# A helical minibinder against a Sesamum MULE transposase domain

The surface that the binder covered on this target, a MULE transposase domain-containing protein from Sesamum, was a stretch of largely hydrophobic strands bordered by helices and loops. The binder, 77 residues long, laid its second helix across the strands, with its first and third helices on either side. All structures and outcomes described here were predicted computationally, and none was checked by experiment.

Target sequence: MLEVSATEQYALLWDYADEIKRSNSGSTVILGTEQEGGQNMFDKFYVCLQALKLNFLNGCRPVICVDGCHLKGAYGGVLLSAVSIDPNNNFFPICYAVVMKEDKDTWDWFLTLLKMDLRVDECGPMNFISDK

Starting binder sequence: MRFEADRADRHAERALSALRSSDDEQVDFVGFAILVAAYQEAVARALVRGDRDPELYRRAQRLNDEFMRELRRLSRR

In silico complex, binder last:
């Protein structure tokens, strides 16, 4: 099976992530790779922009809904999401991660970063809701 | 030269175009990651401006609506 150029894909995403960090001070953008056959393969991307997390902390209910959404297709992938509920009862995004597979390690990775960004240990109680 | 707000919109438009043009193809993992980041950046810019620029906020809402629509399409079991 032929693979799309990993080097080109990494360069594009890496440049954009770097640009986001420059233009969105205080934001967290993490790219993760895993070695496969002697090559670094992009396998994780986490983004939590400062304005979105502050909007949640200042304006949303202290409820965080987390969920995983499996992408269809041969190359698969999973969107891990964290959203809250704004005062108008609409879902509001906090942050997302795109990972190659949904397992304990990727969930632990995502939740650790999310909790750090939201300073869960320093803030009052927050309710995490998941169907898992 | 365009301001930083327009950069996020351009990335989102490219990602959405790629996803739409490959309706029966595999989702490009990188393209999806860019779409997620572009959506978040567009919404963040609307919030940071403080004025709630209606044009930028409506663009963020449209991107969110399109993102949710594509997510539902991509996640069918």

Each variant was made from the best design so far and compared with it. All mutations were in the binder.

## The central helix and its flanks

The first variant was Gln40→Arg, in the second helix, where glutamine rested against the target's Leu49, Leu52, Cys95 and Tyr96. It was predicted to impair binding. The complex could not be modelled reliably, but a charged side chain would probably be costly to bury among such nonpolar neighbours.

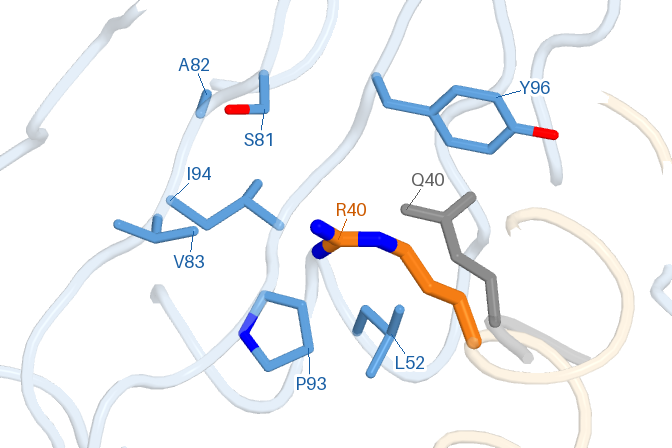
Gln40→Arg near the target's Leu52, Pro93 and Tyr96, with the old side chain in gray, the new one in orange and target residues in blue. Throughout, dashed lines are the polar contacts of just the one model drawn; some don't hold up in repeat predictions, and the text doesn't count them.

Arg7→Phe, in the first helix, replaced an arginine that formed a salt bridge with the target's Glu19. Affinity was expected to fall. No dependable placement of the binder emerged; a rigid aromatic ring may have suited this polar spot poorly.

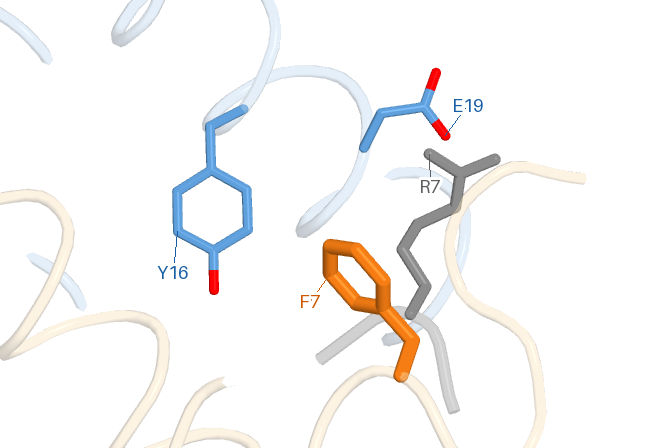
Arg7→Phe beside the target's Tyr16 and Glu19.

Gln40→Asn/Leu74→Ser shortened the side chain facing the target's Leu49 and Leu52, and changed a third-helix residue whose backbone hydrogen-bonded to that of the target's Lys72. The pair was predicted to impair binding, and the docking was uncertain. A short polar asparagine might fill the hydrophobic site badly, though the serine could also have contributed.

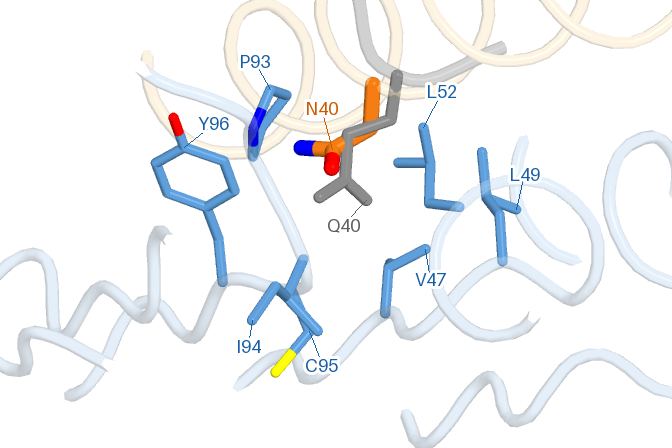
Gln40→Asn among the target's Val47, Leu49, Leu52 and Tyr96.

In Ala8→Ile/Ala44→Lys, the first alanine had no lasting contact with the target, while the second touched its Leu49. This variant was expected to reduce affinity. With no trustworthy model, crowding by a long, charged lysine remained only one possible explanation.

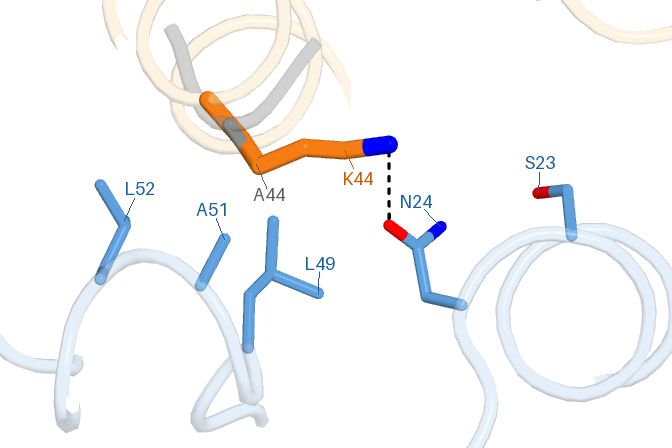
Ala44→Lys near the target's Asn24, Leu49 and Leu52.

Arg7→Trp/Leu74→Phe put aromatic residues at the positions that met the target's Glu19 and Lys72. The prediction was impaired binding, again without a well-defined complex. The result was consistent with large rings fitting poorly at position 7, but did not separate the two mutations.

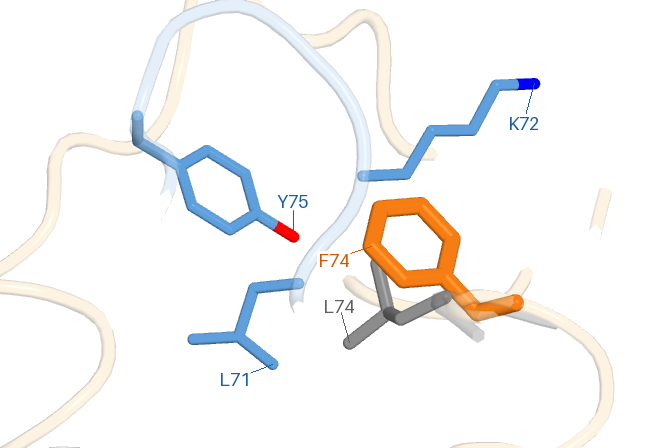
Leu74→Phe beside the target's Leu71, Lys72 and Tyr75.

Ala8→Ile/Ile34→Arg altered the noncontacting alanine along with an isoleucine that lay against the target's Leu12 and Tyr16. Affinity was expected to decline. The binder's position was unresolved; charge at a hydrophobic contact was a plausible cause, although Ile8 was never tested alone. The starting design remained the best design so far.

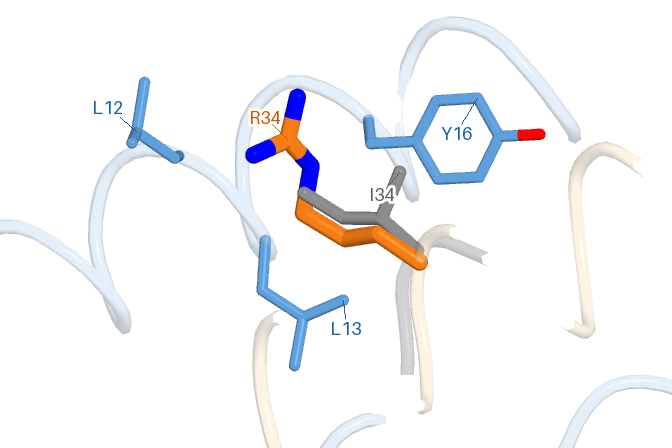
Ile34→Arg facing the target's Leu12, Leu13 and Tyr16.

## The Tyr16 helix and the Leu52 pocket

His11→Tyr/Val48→Tyr changed a first-helix histidine that touched the target's Tyr16 and a second-helix valine that grazed its Ala51. This variant was predicted to improve binding greatly and became the best design so far. Tyr11 lay across the target's Asp15, Tyr16 and Glu19, and the binder's Ala8 and Ala12 also met Tyr16, while its Phe29 and Phe32 gave up some strand contacts. Tyr48 made no persistent contact. Broader coverage of the target helix by the larger ring was a likely explanation, but the two mutations were not separated.

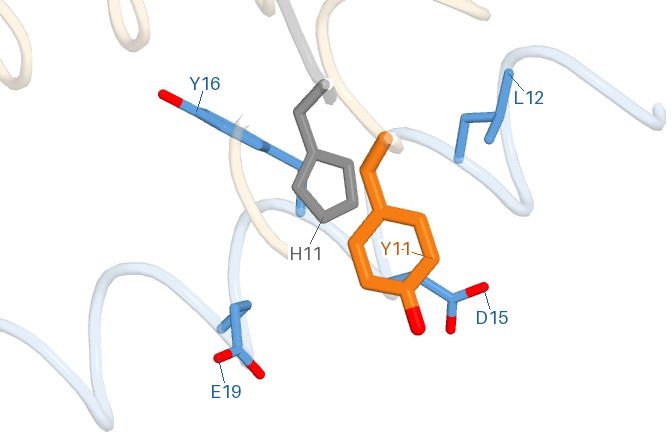
His11→Tyr against the target's Leu12, Asp15, Tyr16 and Glu19, with the old binder superimposed on the new pose.

Gln40→Met replaced a glutamine that now contacted the target's Val47, Leu52 and Tyr96. It was expected to enhance affinity and was carried forward. Methionine kept those neighbours and also reached the target's Leu49 and Pro93. Being about as long as glutamine but nonpolar, it probably filled the pocket without burying an amide. The first helix also shifted its contacts: the binder's Tyr11 gained a hydrogen bond to the target's Glu19, and Arg7 gained one to the target's Ser23 while meeting its Tyr16.

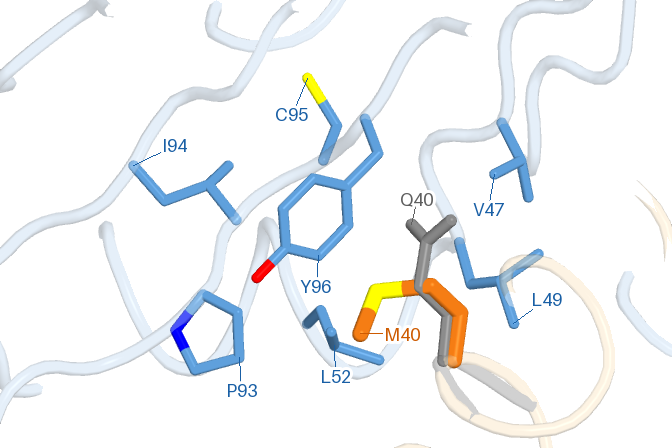
Gln40→Met among the target's Val47, Leu49, Leu52, Pro93 and Tyr96.

Tyr11→Met removed a ring that touched the target's Leu12, Tyr16 and Glu19 and hydrogen-bonded to the glutamate. Binding was predicted to be severely impaired. Methionine reached the target's Asp15, Tyr16 and Glu19 but made no hydrogen bond, and the binder's Arg7 lost its hold on the target's Tyr16 and Ser23. A flexible hydrophobic chain apparently could not replace a flat ring with a polar tip.

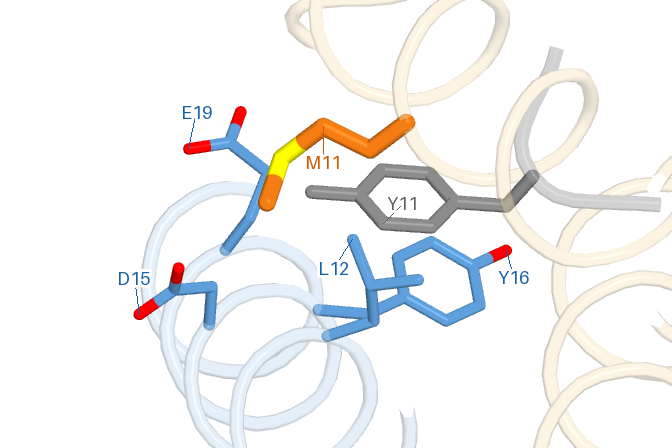
Tyr11→Met beside the target's Leu12, Asp15, Tyr16 and Glu19.

## The strand face and the Lys72 loop

Tyr39→Leu/Leu74→Trp changed a second-helix tyrosine resting on the target's Tyr96 and the leucine whose backbone bonded to its Lys72. The variant was expected to reduce affinity. Leu39 made no steady contact, and Trp74 leaned on the target's Leu71 without the backbone bond. The binder's Glu25 also lost a hydrogen bond to the backbone of the target's Tyr75. Either the missing aromatic contact or the disturbed loop contacts could have been responsible.

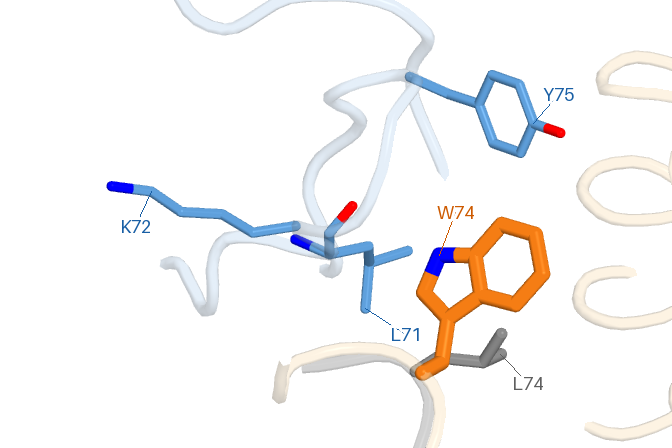
Leu74→Trp near the target's Leu71, Lys72 and Tyr75.

Arg77→Gly removed the side chain of the binder's C-terminal residue, which did not consistently reach the target. Predicted binding was essentially unchanged, and the mutation was not kept. Glycine made no lasting contact either, suggesting that this position lay outside the working interface.

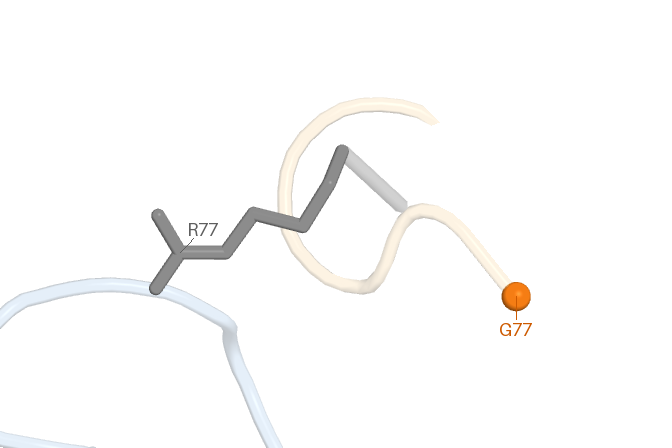
Arg77→Gly, with the old binder superimposed on the new pose and no target residue near enough to draw.

In Ile34→Met/Leu71→Val, the binder's isoleucine touched the target's Leu12 and Leu13, and its third-helix leucine touched the target's Cys69 and Leu79. Expected affinity stayed about level, so the best design so far stood. Met34 retained both leucine contacts, whereas Val71 only brushed its neighbours. Both sites seemed to tolerate these hydrophobic exchanges, although opposing effects could have cancelled.

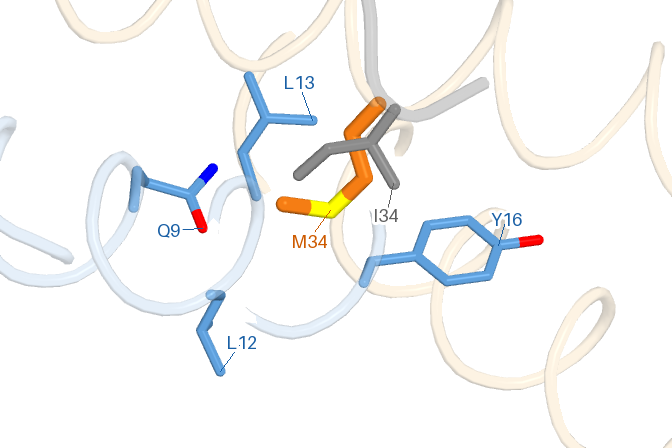
Ile34→Met near the target's Gln9, Leu12, Leu13 and Tyr16.

## Around Tyr16 and Phe42

Tyr11→Gln put an amide in place of the ring that spanned the target's Leu12, Tyr16 and Glu19. A large reduction in affinity was expected. Glutamine only skimmed the target helix, and the binder's Arg7 again lost the target's Tyr16 and Ser23. The capacity to hydrogen-bond was evidently not enough without the ring's broad surface.

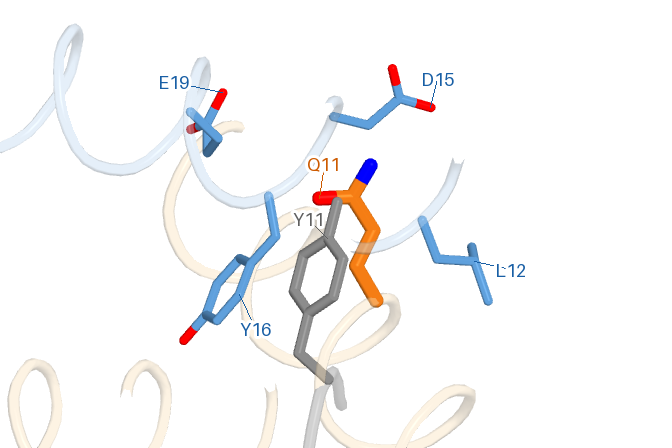
Tyr11→Gln beside the target's Leu12, Asp15, Tyr16 and Glu19.

Asp24→Phe/Glu41→Tyr changed a loop aspartate that lay just within reach of the target's Ala6 and a second-helix glutamate that hydrogen-bonded to its Tyr16. Together they were predicted to impair binding heavily, and no credible complex was obtained. Trading that hydrogen bond for a bulky ring may have disrupted the interface, but an effect of Phe24 could not be excluded.

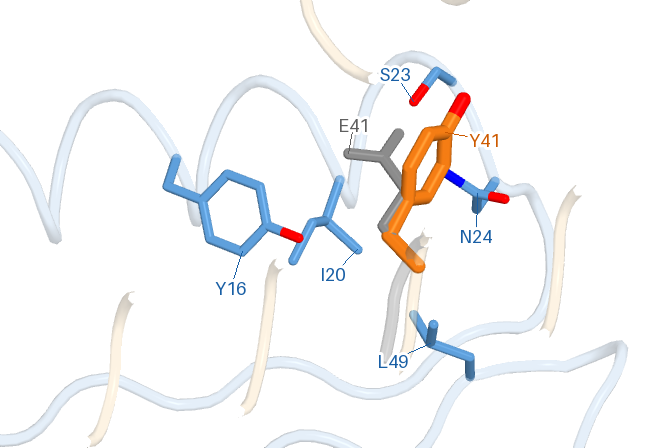
Glu41→Tyr near the target's Tyr16, Ile20, Ser23 and Asn24.

Tyr11→Val/Phe29→Leu shrank two aromatic residues: the tyrosine beside the target's Tyr16 and Glu19, and a second-helix phenylalanine set among its Phe42, Leu71, Gly77 and Met100. Affinity was expected to drop sharply. Val11 touched only the target's Tyr16, while Leu29 kept most of its site, exchanging the target's Leu71 for Val98. Given the single mutations at position 11, losing the tyrosine could have explained the result, leaving the effect of Leu29 unknown.

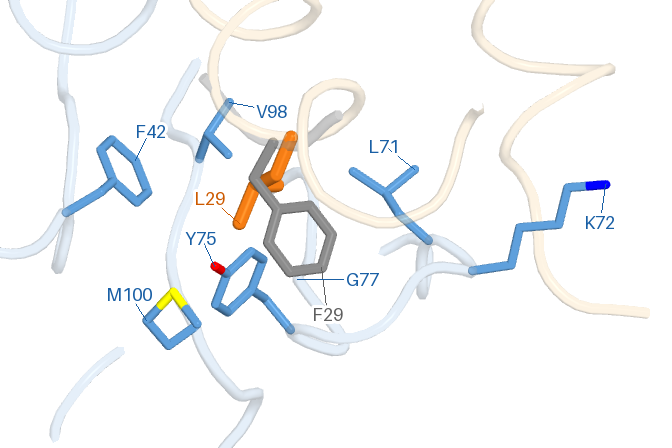
Phe29→Leu among the target's Phe42, Leu71, Gly77, Val98 and Met100.

Val30→Ile/Phe32→Leu involved two second-helix residues, the valine touching the target's Gln9, Leu13 and Phe42 and the phenylalanine its Leu71, Leu79 and Val98. The pair was predicted to improve binding, making this the best design so far. Ile30 additionally reached the target's Tyr10, while Leu32 kept only its Leu71. The binder's Ala33 and Ile34 gained the target's Leu13 and Tyr16, respectively. The helix may have settled closer to that side of the site, though neither mutation could be credited alone.

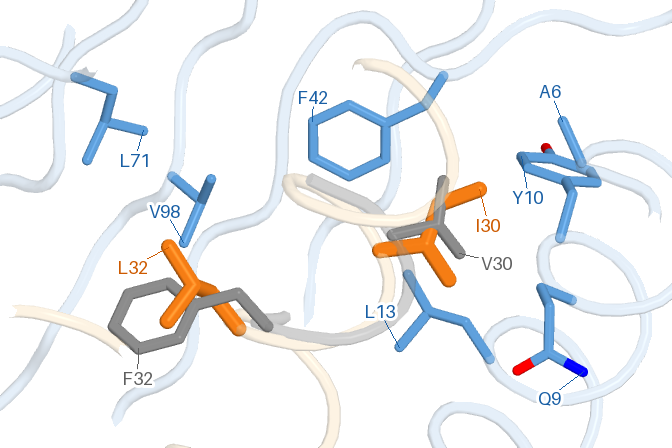
Val30→Ile/Phe32→Leu with the target's Gln9, Tyr10, Leu13, Phe42, Leu71 and Val98.

Arg7→Ile replaced an arginine that now touched the target's Tyr16, paired with its Glu19 and hydrogen-bonded to its Ser23. Little change in affinity was expected, and the mutation was not adopted. Isoleucine touched only Glu19, and the binder's Tyr11 lost its hydrogen bond to that residue, while the binder's Glu41 gained one to the target's Asn24. These polar links to Glu19 thus seemed dispensable here. The earlier results with rings at position 7 may have reflected their shape or the different starting background.

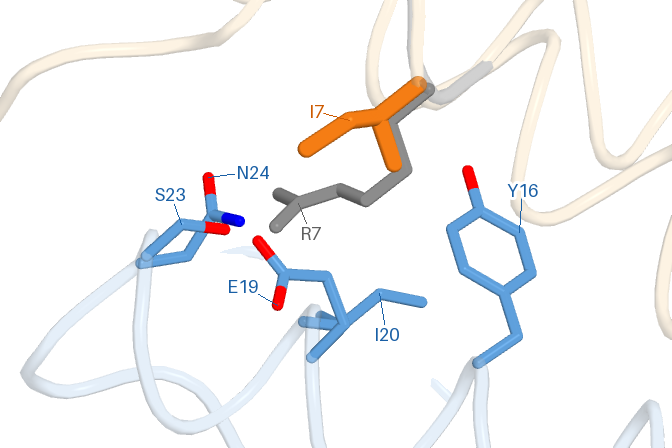
Arg7→Ile near the target's Tyr16, Glu19 and Ser23.

## The whole interface

The best design overall carried His11→Tyr/Val30→Ile/Phe32→Leu/Gln40→Met/Val48→Tyr. It was predicted to bind far better than the starting design, and its interface was modelled with confidence.

Final binder sequence: MRFEADRADRYAERALSALRSSDDEQVDFIGLAILVAAYMEAVARALYRGDRDPELYRRAQRLNDEFMRELRRLSRR

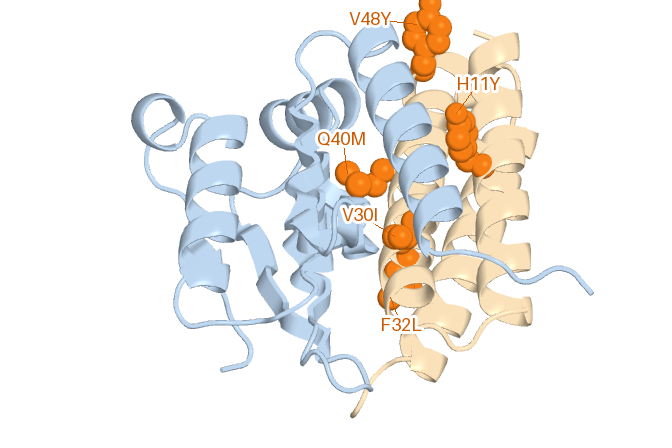
The final complex, with the target in pale blue, the binder in pale orange and side chains that differ from the start as orange spheres.

The predictions favored tyrosine at binder position 11, spread over the target's Leu12, Tyr16 and Glu19, and a long nonpolar methionine at 40, in the pocket formed by the target's Val47, Leu49, Leu52 and Tyr96. They also favored Ile30 and Leu32 as a pair. Phe29 and a hydrophobic residue at 34 continued the nonpolar face, along with small alanines at 33, 37 and 44, of which only the last was varied. At the margins, Glu41 hydrogen-bonded to the target's Tyr16, and Leu74 held the backbone of its Lys72. Position 7 accepted arginine or isoleucine, and the side chain at 77 appeared unimportant.

The predictions most clearly disfavored replacing Tyr11 with a nonaromatic residue, and also argued against arginine at 40 and phenylalanine at 7. On the weaker evidence of paired mutations, they advised against positive charge at 34 or 44, asparagine at 40, shortening Tyr39, and bulky rings at 24, 41 or 74.